Target, a DUF2513 domain-containing protein from Lactococcus: MKLNEDCVRAVLLDVEEKYKFGDFLNLKDFEEGNSSMFSEEEIEYTIIRLEEAGFIIATIQWINGAPWHISVGSLTWQGHEFLDNVRDTKIWRETKEVASKAGSVSLSMLATIASSVITKSLGLN

Starting nanobody, numbered sequentially along its chain: QLQLVESGGGLVQAGGSMRLSCAASRNIEDDTIGWHRQAPGKQRELVAKIEDDSTKYADSVKGRFTISRDNTKNTVYLQMNSLKVEDTAVYYCAALSRWGSDIYWGQGTQVTVSS

Co-folded model of the target and the binder:
Amino acid sequence: MKLNEDCVRAVLLDVEEKYKFGDFLNLKDFEEGNSSMFSEEEIEYTIIRLEEAGFIIATIQWINGAPWHISVGSLTWQGHEFLDNVRDTKIWRETKEVASKAGSVSLSMLATIASSVITKSLGLN
Amino acid sequence: QLQLVESGGGLVQAGGSMRLSCAASRNIEDDTIGWHRQAPGKQRELVAKIEDDSTKYADSVKGRFTISRDNTKNTVYLQMNSLKVEDTAVYYCAALSRWGSDIYWGQGTQVTVSS
């Protein structure tokens, strides 16, 4: 499975919007509004990789090598920093356009490109 | 501690119906509850799962099986219709509390579907 950067951004936005102290998100909280764009398996894969990468706090219960239950907490500091660069839809679209000229880029490079796009849009160069 | 007791298994002819019950030792309203099955020589597989008002089913049982919950009785049900020989297995109830990290399992109930 490939990591989908649009799904990454969508999951991080959902965590930021929906997380409250004293509660956890489950898979259905990410499927609302996203089921037409991303499969359940793609959302699960994205959550697992984002936890591994340290962007979110999450617990995954595994049965026979498949995720049985996923509990999602908050964004981490690194998750917030990434999301702050890519949250705006116009900035994100322009970031992906710039990144497409380089072919494939890492998530950290997407954040760097997004920061540059933001600087340009503000006239700060 | 959570204890789970499955009941309702037995022998049934193909095309028949059967209802399994999973009785819990405490309120399970906030728990994620699953039915799993293990046929001889195979790995245990998900059949159905319920969390709040959301249900999920394995493709092999969609449209034939229904998971439901009665929180006043601390019981989860699996209604099995249009049973097939390949549904023959030991059926296990599993629970995960909202705040817990351990999955609790019942001892299982045998379902045998004869042709």

The site centres on target strands bearing I63, W68 and H69, covered by the binder's CDR3, T32 and several framework residues. Beside them, CDR3 meets a target loop carrying D23 and F24, while CDR2 faces a helical patch with the target's charged K28, E31 and E40. All structures and binding effects here are predictions, so experiments might show otherwise. Each candidate is built on the best design so far, the incumbent.

## Candidate 1

Given S54R, L96A and R98P, predicted binding rises. Binder S54 only grazes target K28, whereas arginine forms salt bridges with target E31 and E40. A96 keeps leucine's packing against target W68 and H69. P98 trades a salt bridge to target D23 for packing on F24 and backbone hydrogen bonds to H69 and S71. All three swaps carry forward, sharing the credit.

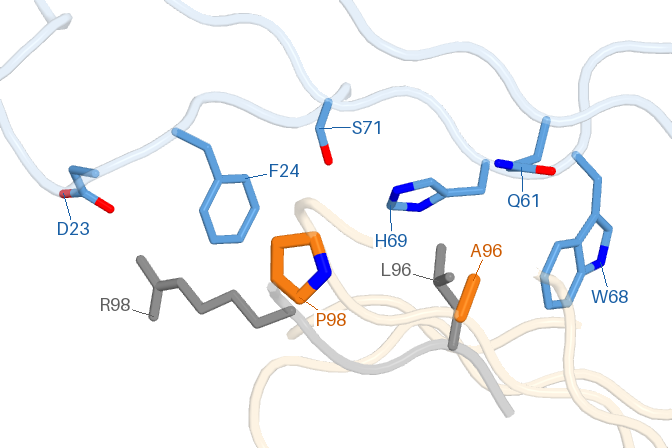
R98P and L96A near target F24, W68 and H69, with old side chains gray, new ones orange and target residues blue. In every panel, a dashed line is a polar contact in that particular model; only those that persist from model to model count as bonds in the text.

## Candidate 2

With D30Y, D52G and I103V, the modelled interaction is undermined. No reliable pose emerges, but glycine cannot keep D52's salt bridge to target K28, and valine shortens a side chain resting on target Q61, I63 and W68.

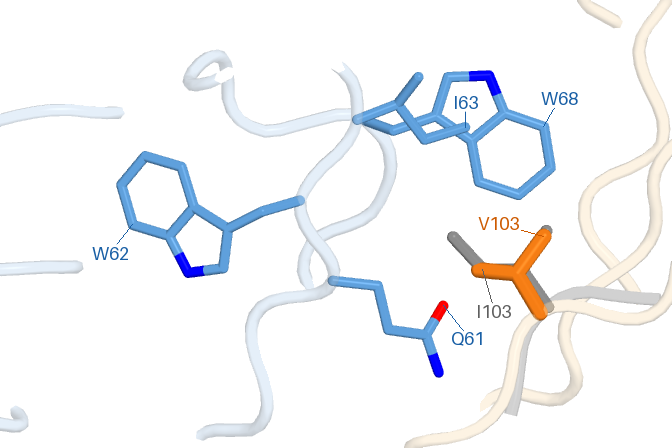
I103V beside target Q61, I63 and W68.

## Candidate 3

For D52G, A96G and S101T, the prediction is little difference. Salt bridges to target K28 disappear, G96 scarcely reaches target W68, and position 101 loses its backbone hydrogen bond to target Q61. New hydrogen bonds from binder T32 and K49 may compensate. The incumbent stays.

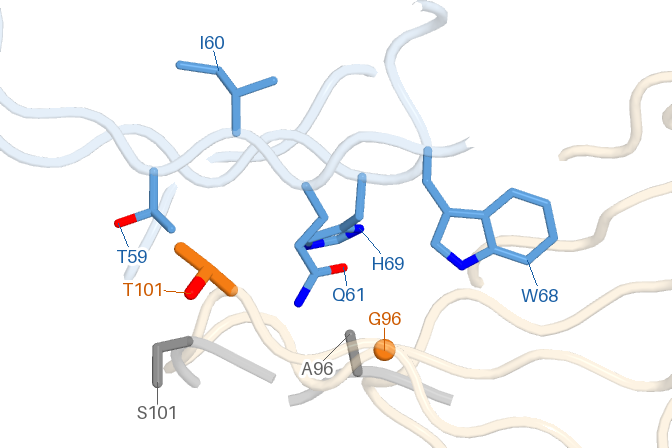
A96G and S101T near target Q61, W68 and H69.

## Candidate 4

Relative to the incumbent, R54S, A96L and P98D greatly weaken the predicted association. Two accepted swaps are undone, and serine cannot form arginine's salt bridges to target E31 and E40. Aspartate might also be repelled by target D23, though there is no dependable pose to check.

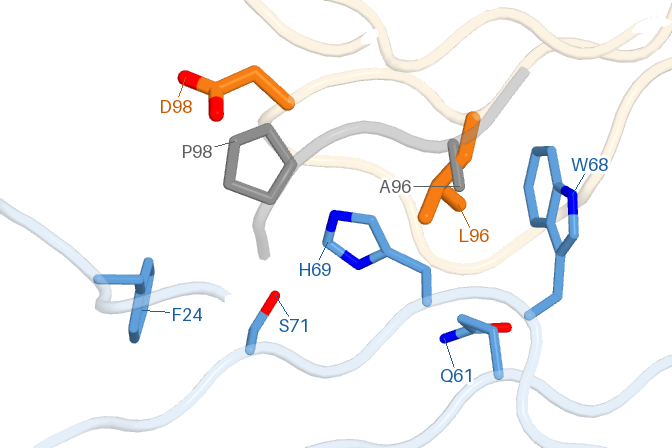
A96L and P98D near target F24, W68 and H69.

## Candidate 5

As for S97Y, G100N and I103F, the binder is expected to end up binding worse. All three add bulk where CDR3 lies against the target's strands, with S97 and G100 making backbone hydrogen bonds to target H69 and Q61. Crowding is plausible, but the new arrangement is uncertain.

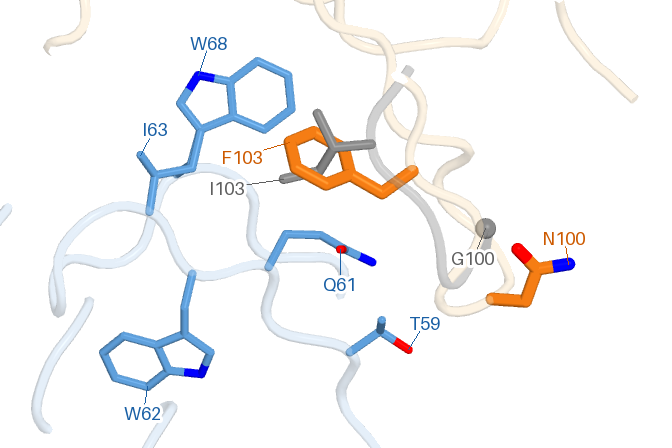
I103F and G100N beside target Q61, I63 and W68.

## Candidate 6

The D53G, R54L and K56R variant is predicted to bind less strongly than the incumbent. The original residues form salt bridges with target K28, E31 and E40, and only position 56 keeps its charge. Lost charge pairing is a likely cause, although the pose is unresolved.

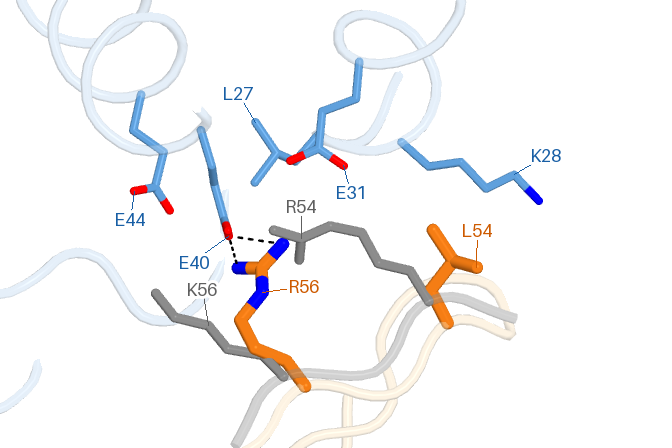
R54L and K56R facing target K28, E31 and E40.

## Candidate 7

Given W99E, computed binding rises. The incumbent's tryptophan packs only on target F24. Glutamate keeps that contact and adds a backbone hydrogen bond to target S71, while binder P98 shifts a backbone bond from target H69 to N26. The gain may reflect a resettled loop more than the new charge. E99 carries forward.

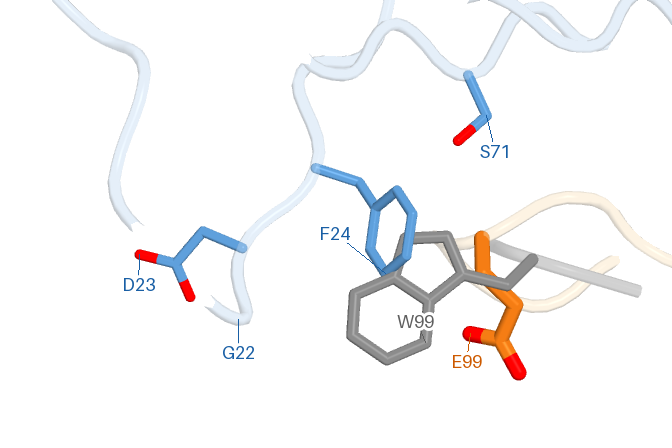
W99E beside target F24 and S71.

## Candidate 8

Due to R54N, the predicted interaction is undermined. Arginine lies along target K28 and pairs with E31 and E40, while the shorter, neutral asparagine makes no lasting contact. This lone swap suggests that reach and positive charge matter here.

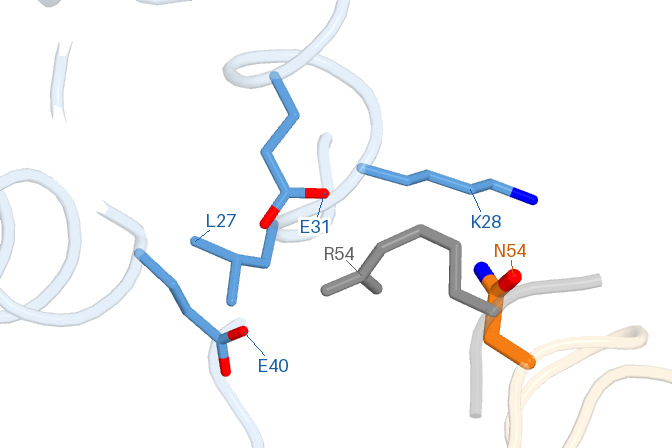
R54N facing target K28, E31 and E40.

## Candidate 9

For I33V, A96G and G100S, the computed call is worse. Position 33 still only brushes target W68, and S100 keeps the backbone bond to target Q61. G96 gives up alanine's packing on target W68 and H69, and binder S97 loses its bond to that histidine. These losses may contribute, though A96G was tolerated in candidate 3.

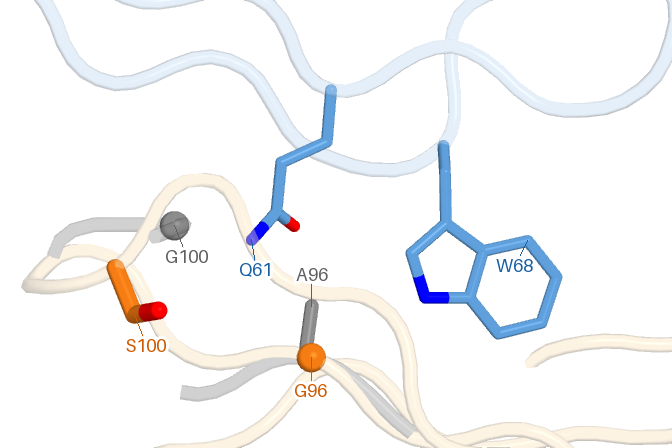
G100S and A96G near target Q61 and W68, with the old binder laid onto the new pose.

## Candidate 10

Against the incumbent, R54E, A94Y and A95V sharply weaken the modelled association, leaving no trustworthy pose. Glutamate would face like charges at target E31 and E40, and tyrosine could crowd target W68, where binder A94 packs. Either could account for the drop.

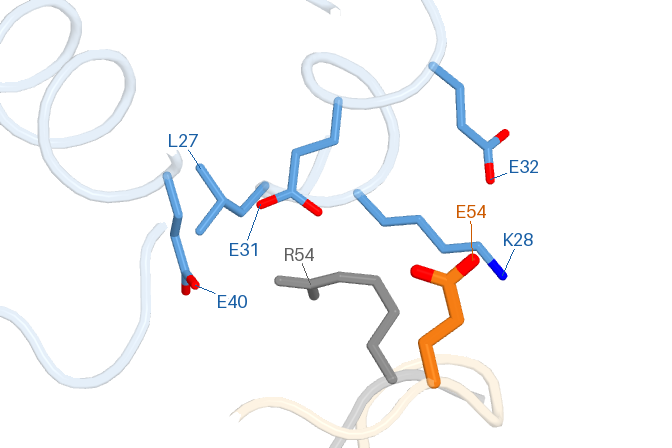
R54E facing target E31, E32 and E40.

## Candidate 11

With D52K, E99W and S101T, the binder ends up binding far better in the prediction. D52 merely rests against target K28, but lysine forms a salt bridge with target D23, packs on F24 and hydrogen-bonds to its backbone. The restored W99 now spreads across target F24, A58, T59, S71, V72 and G73, a broad surface suited to its large ring system. T101 loses the backbone bond to target Q61.

Since removing tryptophan helped earlier, its value seems to depend on how the surrounding residues seat it. All three swaps carry forward.

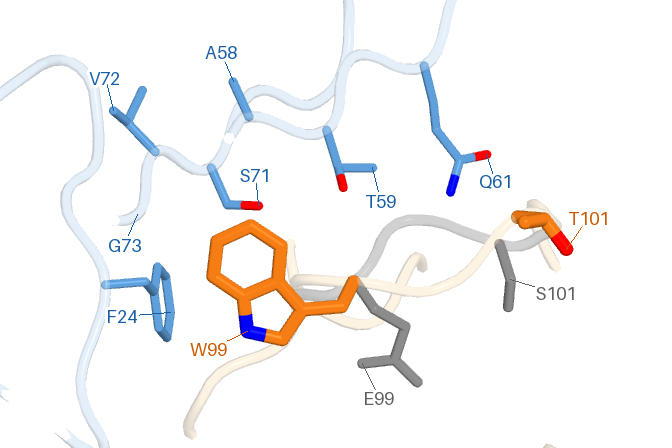
E99W and S101T near target F24, T59, Q61 and V72, with the old binder laid onto the new pose.

## Candidate 12

The K52G, S97A and I103V variant is expected to bind far less strongly than the incumbent. Glycine abandons lysine's hold on target D23 and F24. Position 97 moves its backbone bond from target H69 to Q61, and valine keeps target I63 but loses Q61 and W68. The blame cannot be separated.

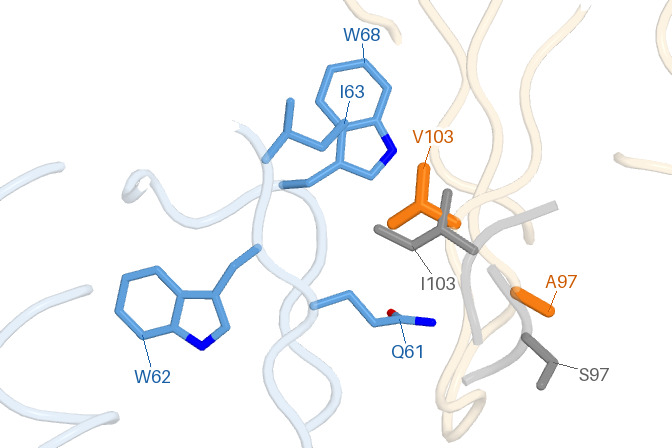
I103V and S97A beside target Q61, I63 and W68.

## Candidate 13

Given A94Y alone, predicted binding drops steeply. Alanine's methyl group sits against target W68, and with tyrosine no convincing complex forms. There is probably no room here for an aromatic ring.

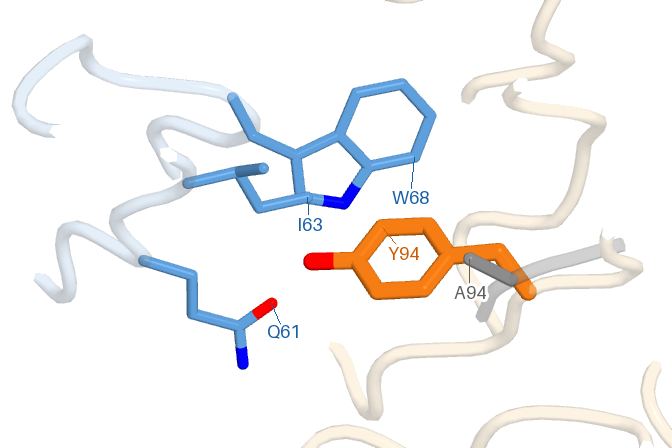
A94Y beside target Q61, I63 and W68.

## Candidate 14

With T32Y, E51I and T101N, the computed interaction is undermined. Y32 leaves target W68 but gains packing on F24 and hydrogen bonds to S71 and the I70 backbone. I51 replaces a backbone bond to target N26 with packing, and N101 stays peripheral. Binder H36 and K49 lose packing on target I63 and W68, respectively. These mixed changes do not clearly explain the result.

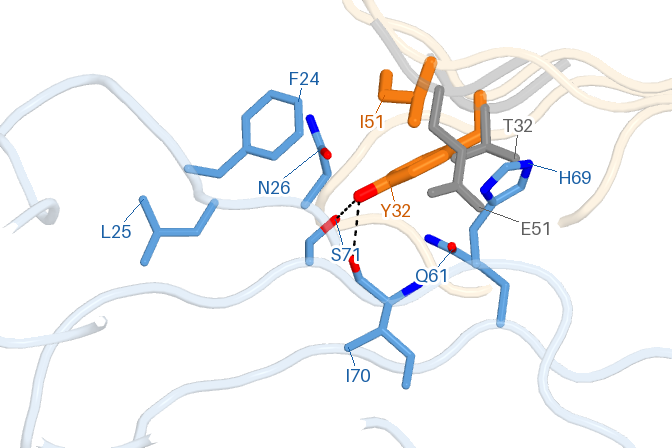
T32Y and E51I near target F24, N26, H69 and S71.

## Candidate 15

For K52G, P98T and W99G, the predicted call is far worse. T98 finds hydrogen bonds to target N26 and H69, but the glycines remove both lysine's salt bridge to target D23 and tryptophan's broad packing. The new polar contacts apparently cannot make up for that.

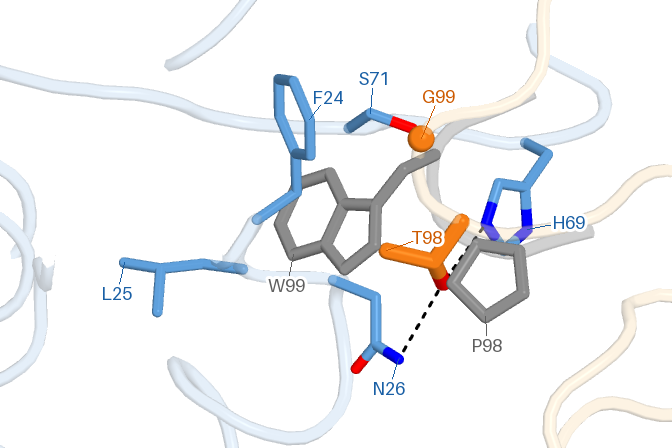
P98T and W99G near target F24, N26 and H69, with the old binder laid onto the new pose.

## Candidate 16

Relative to the incumbent, K52G, A96G and I103V greatly weaken the modelled association. Position 52 again lets go of target D23 and F24, while G96 and V103 both retreat from target W68. Trimming side chains at two patches probably compounds the cost.

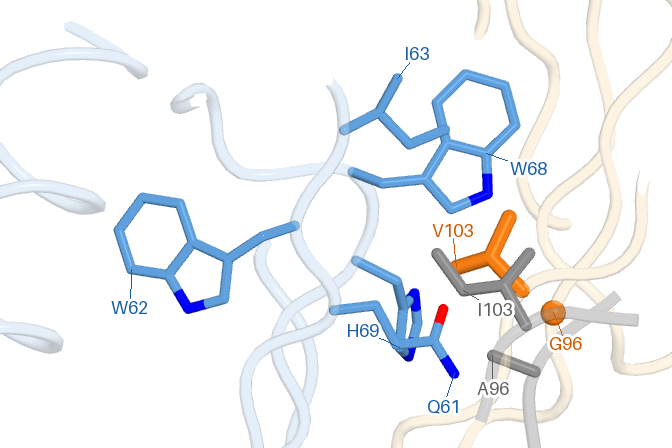
I103V and A96G beside target I63, W68 and H69.

## Candidate 17

As for S97G, the binder is predicted to bind worse. The backbone bond to target H69 survives, although binder A96 stops packing on that histidine. So small a change explains little, but glycine may make the loop too flexible.

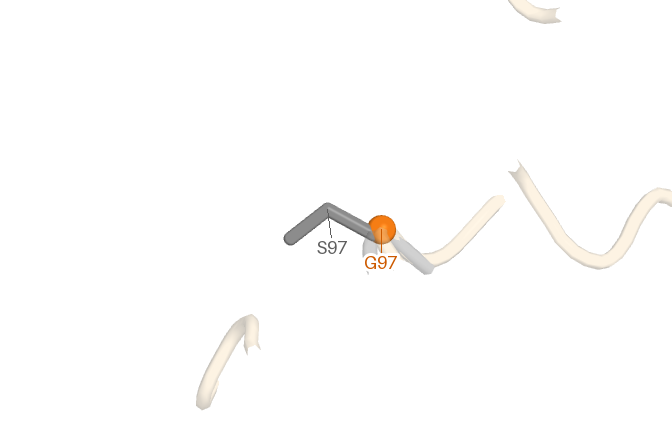
S97G, with no target residue close enough to be drawn.

## What the target favors

The best design overall is candidate 11: QLQLVESGGGLVQAGGSMRLSCAASRNIEDDTIGWHRQAPGKQRELVAKIEKDRTKYADSVKGRFTISRDNTKNTVYLQMNSLKVEDTAVYYCAAASPWGTDIYWGQGTQVTVSS

It carries D52K, S54R, L96A, R98P and S101T. It is predicted to bind far better than the start, with moderate confidence in the modelled interface.

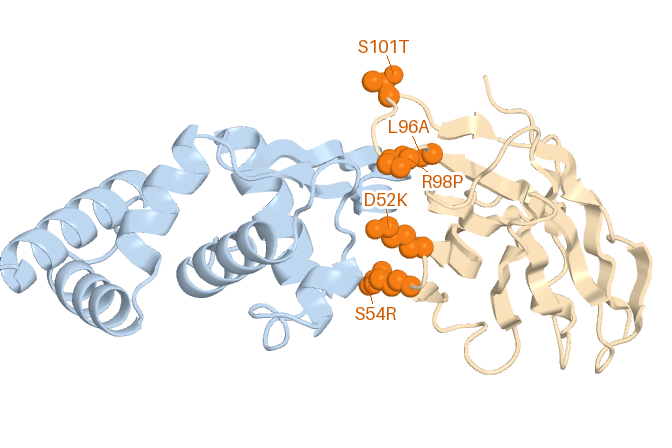
The final complex, with the target pale blue, the binder pale orange and side chains that differ from the start as orange spheres.

The predictions favor long, positive side chains in the binder's CDR2: R54 against target E31 and E40, K56 beside that same E40, and K52 against target D23. Only R54 is supported by a lone swap. In CDR3, they favor P98 and a well-seated W99 around target F24, with serine kept at 97. Around target W68, they favor small alanines at binder positions 94 and 96 and a hydrophobic isoleucine at 103.

They disfavor tyrosine at binder position 94, glycine at 97 and the neutral or acidic residues tried at 54. Combined swaps also argue against reducing K52 or W99 to glycine, shortening I103, or adding bulk where CDR3 meets the target's strands.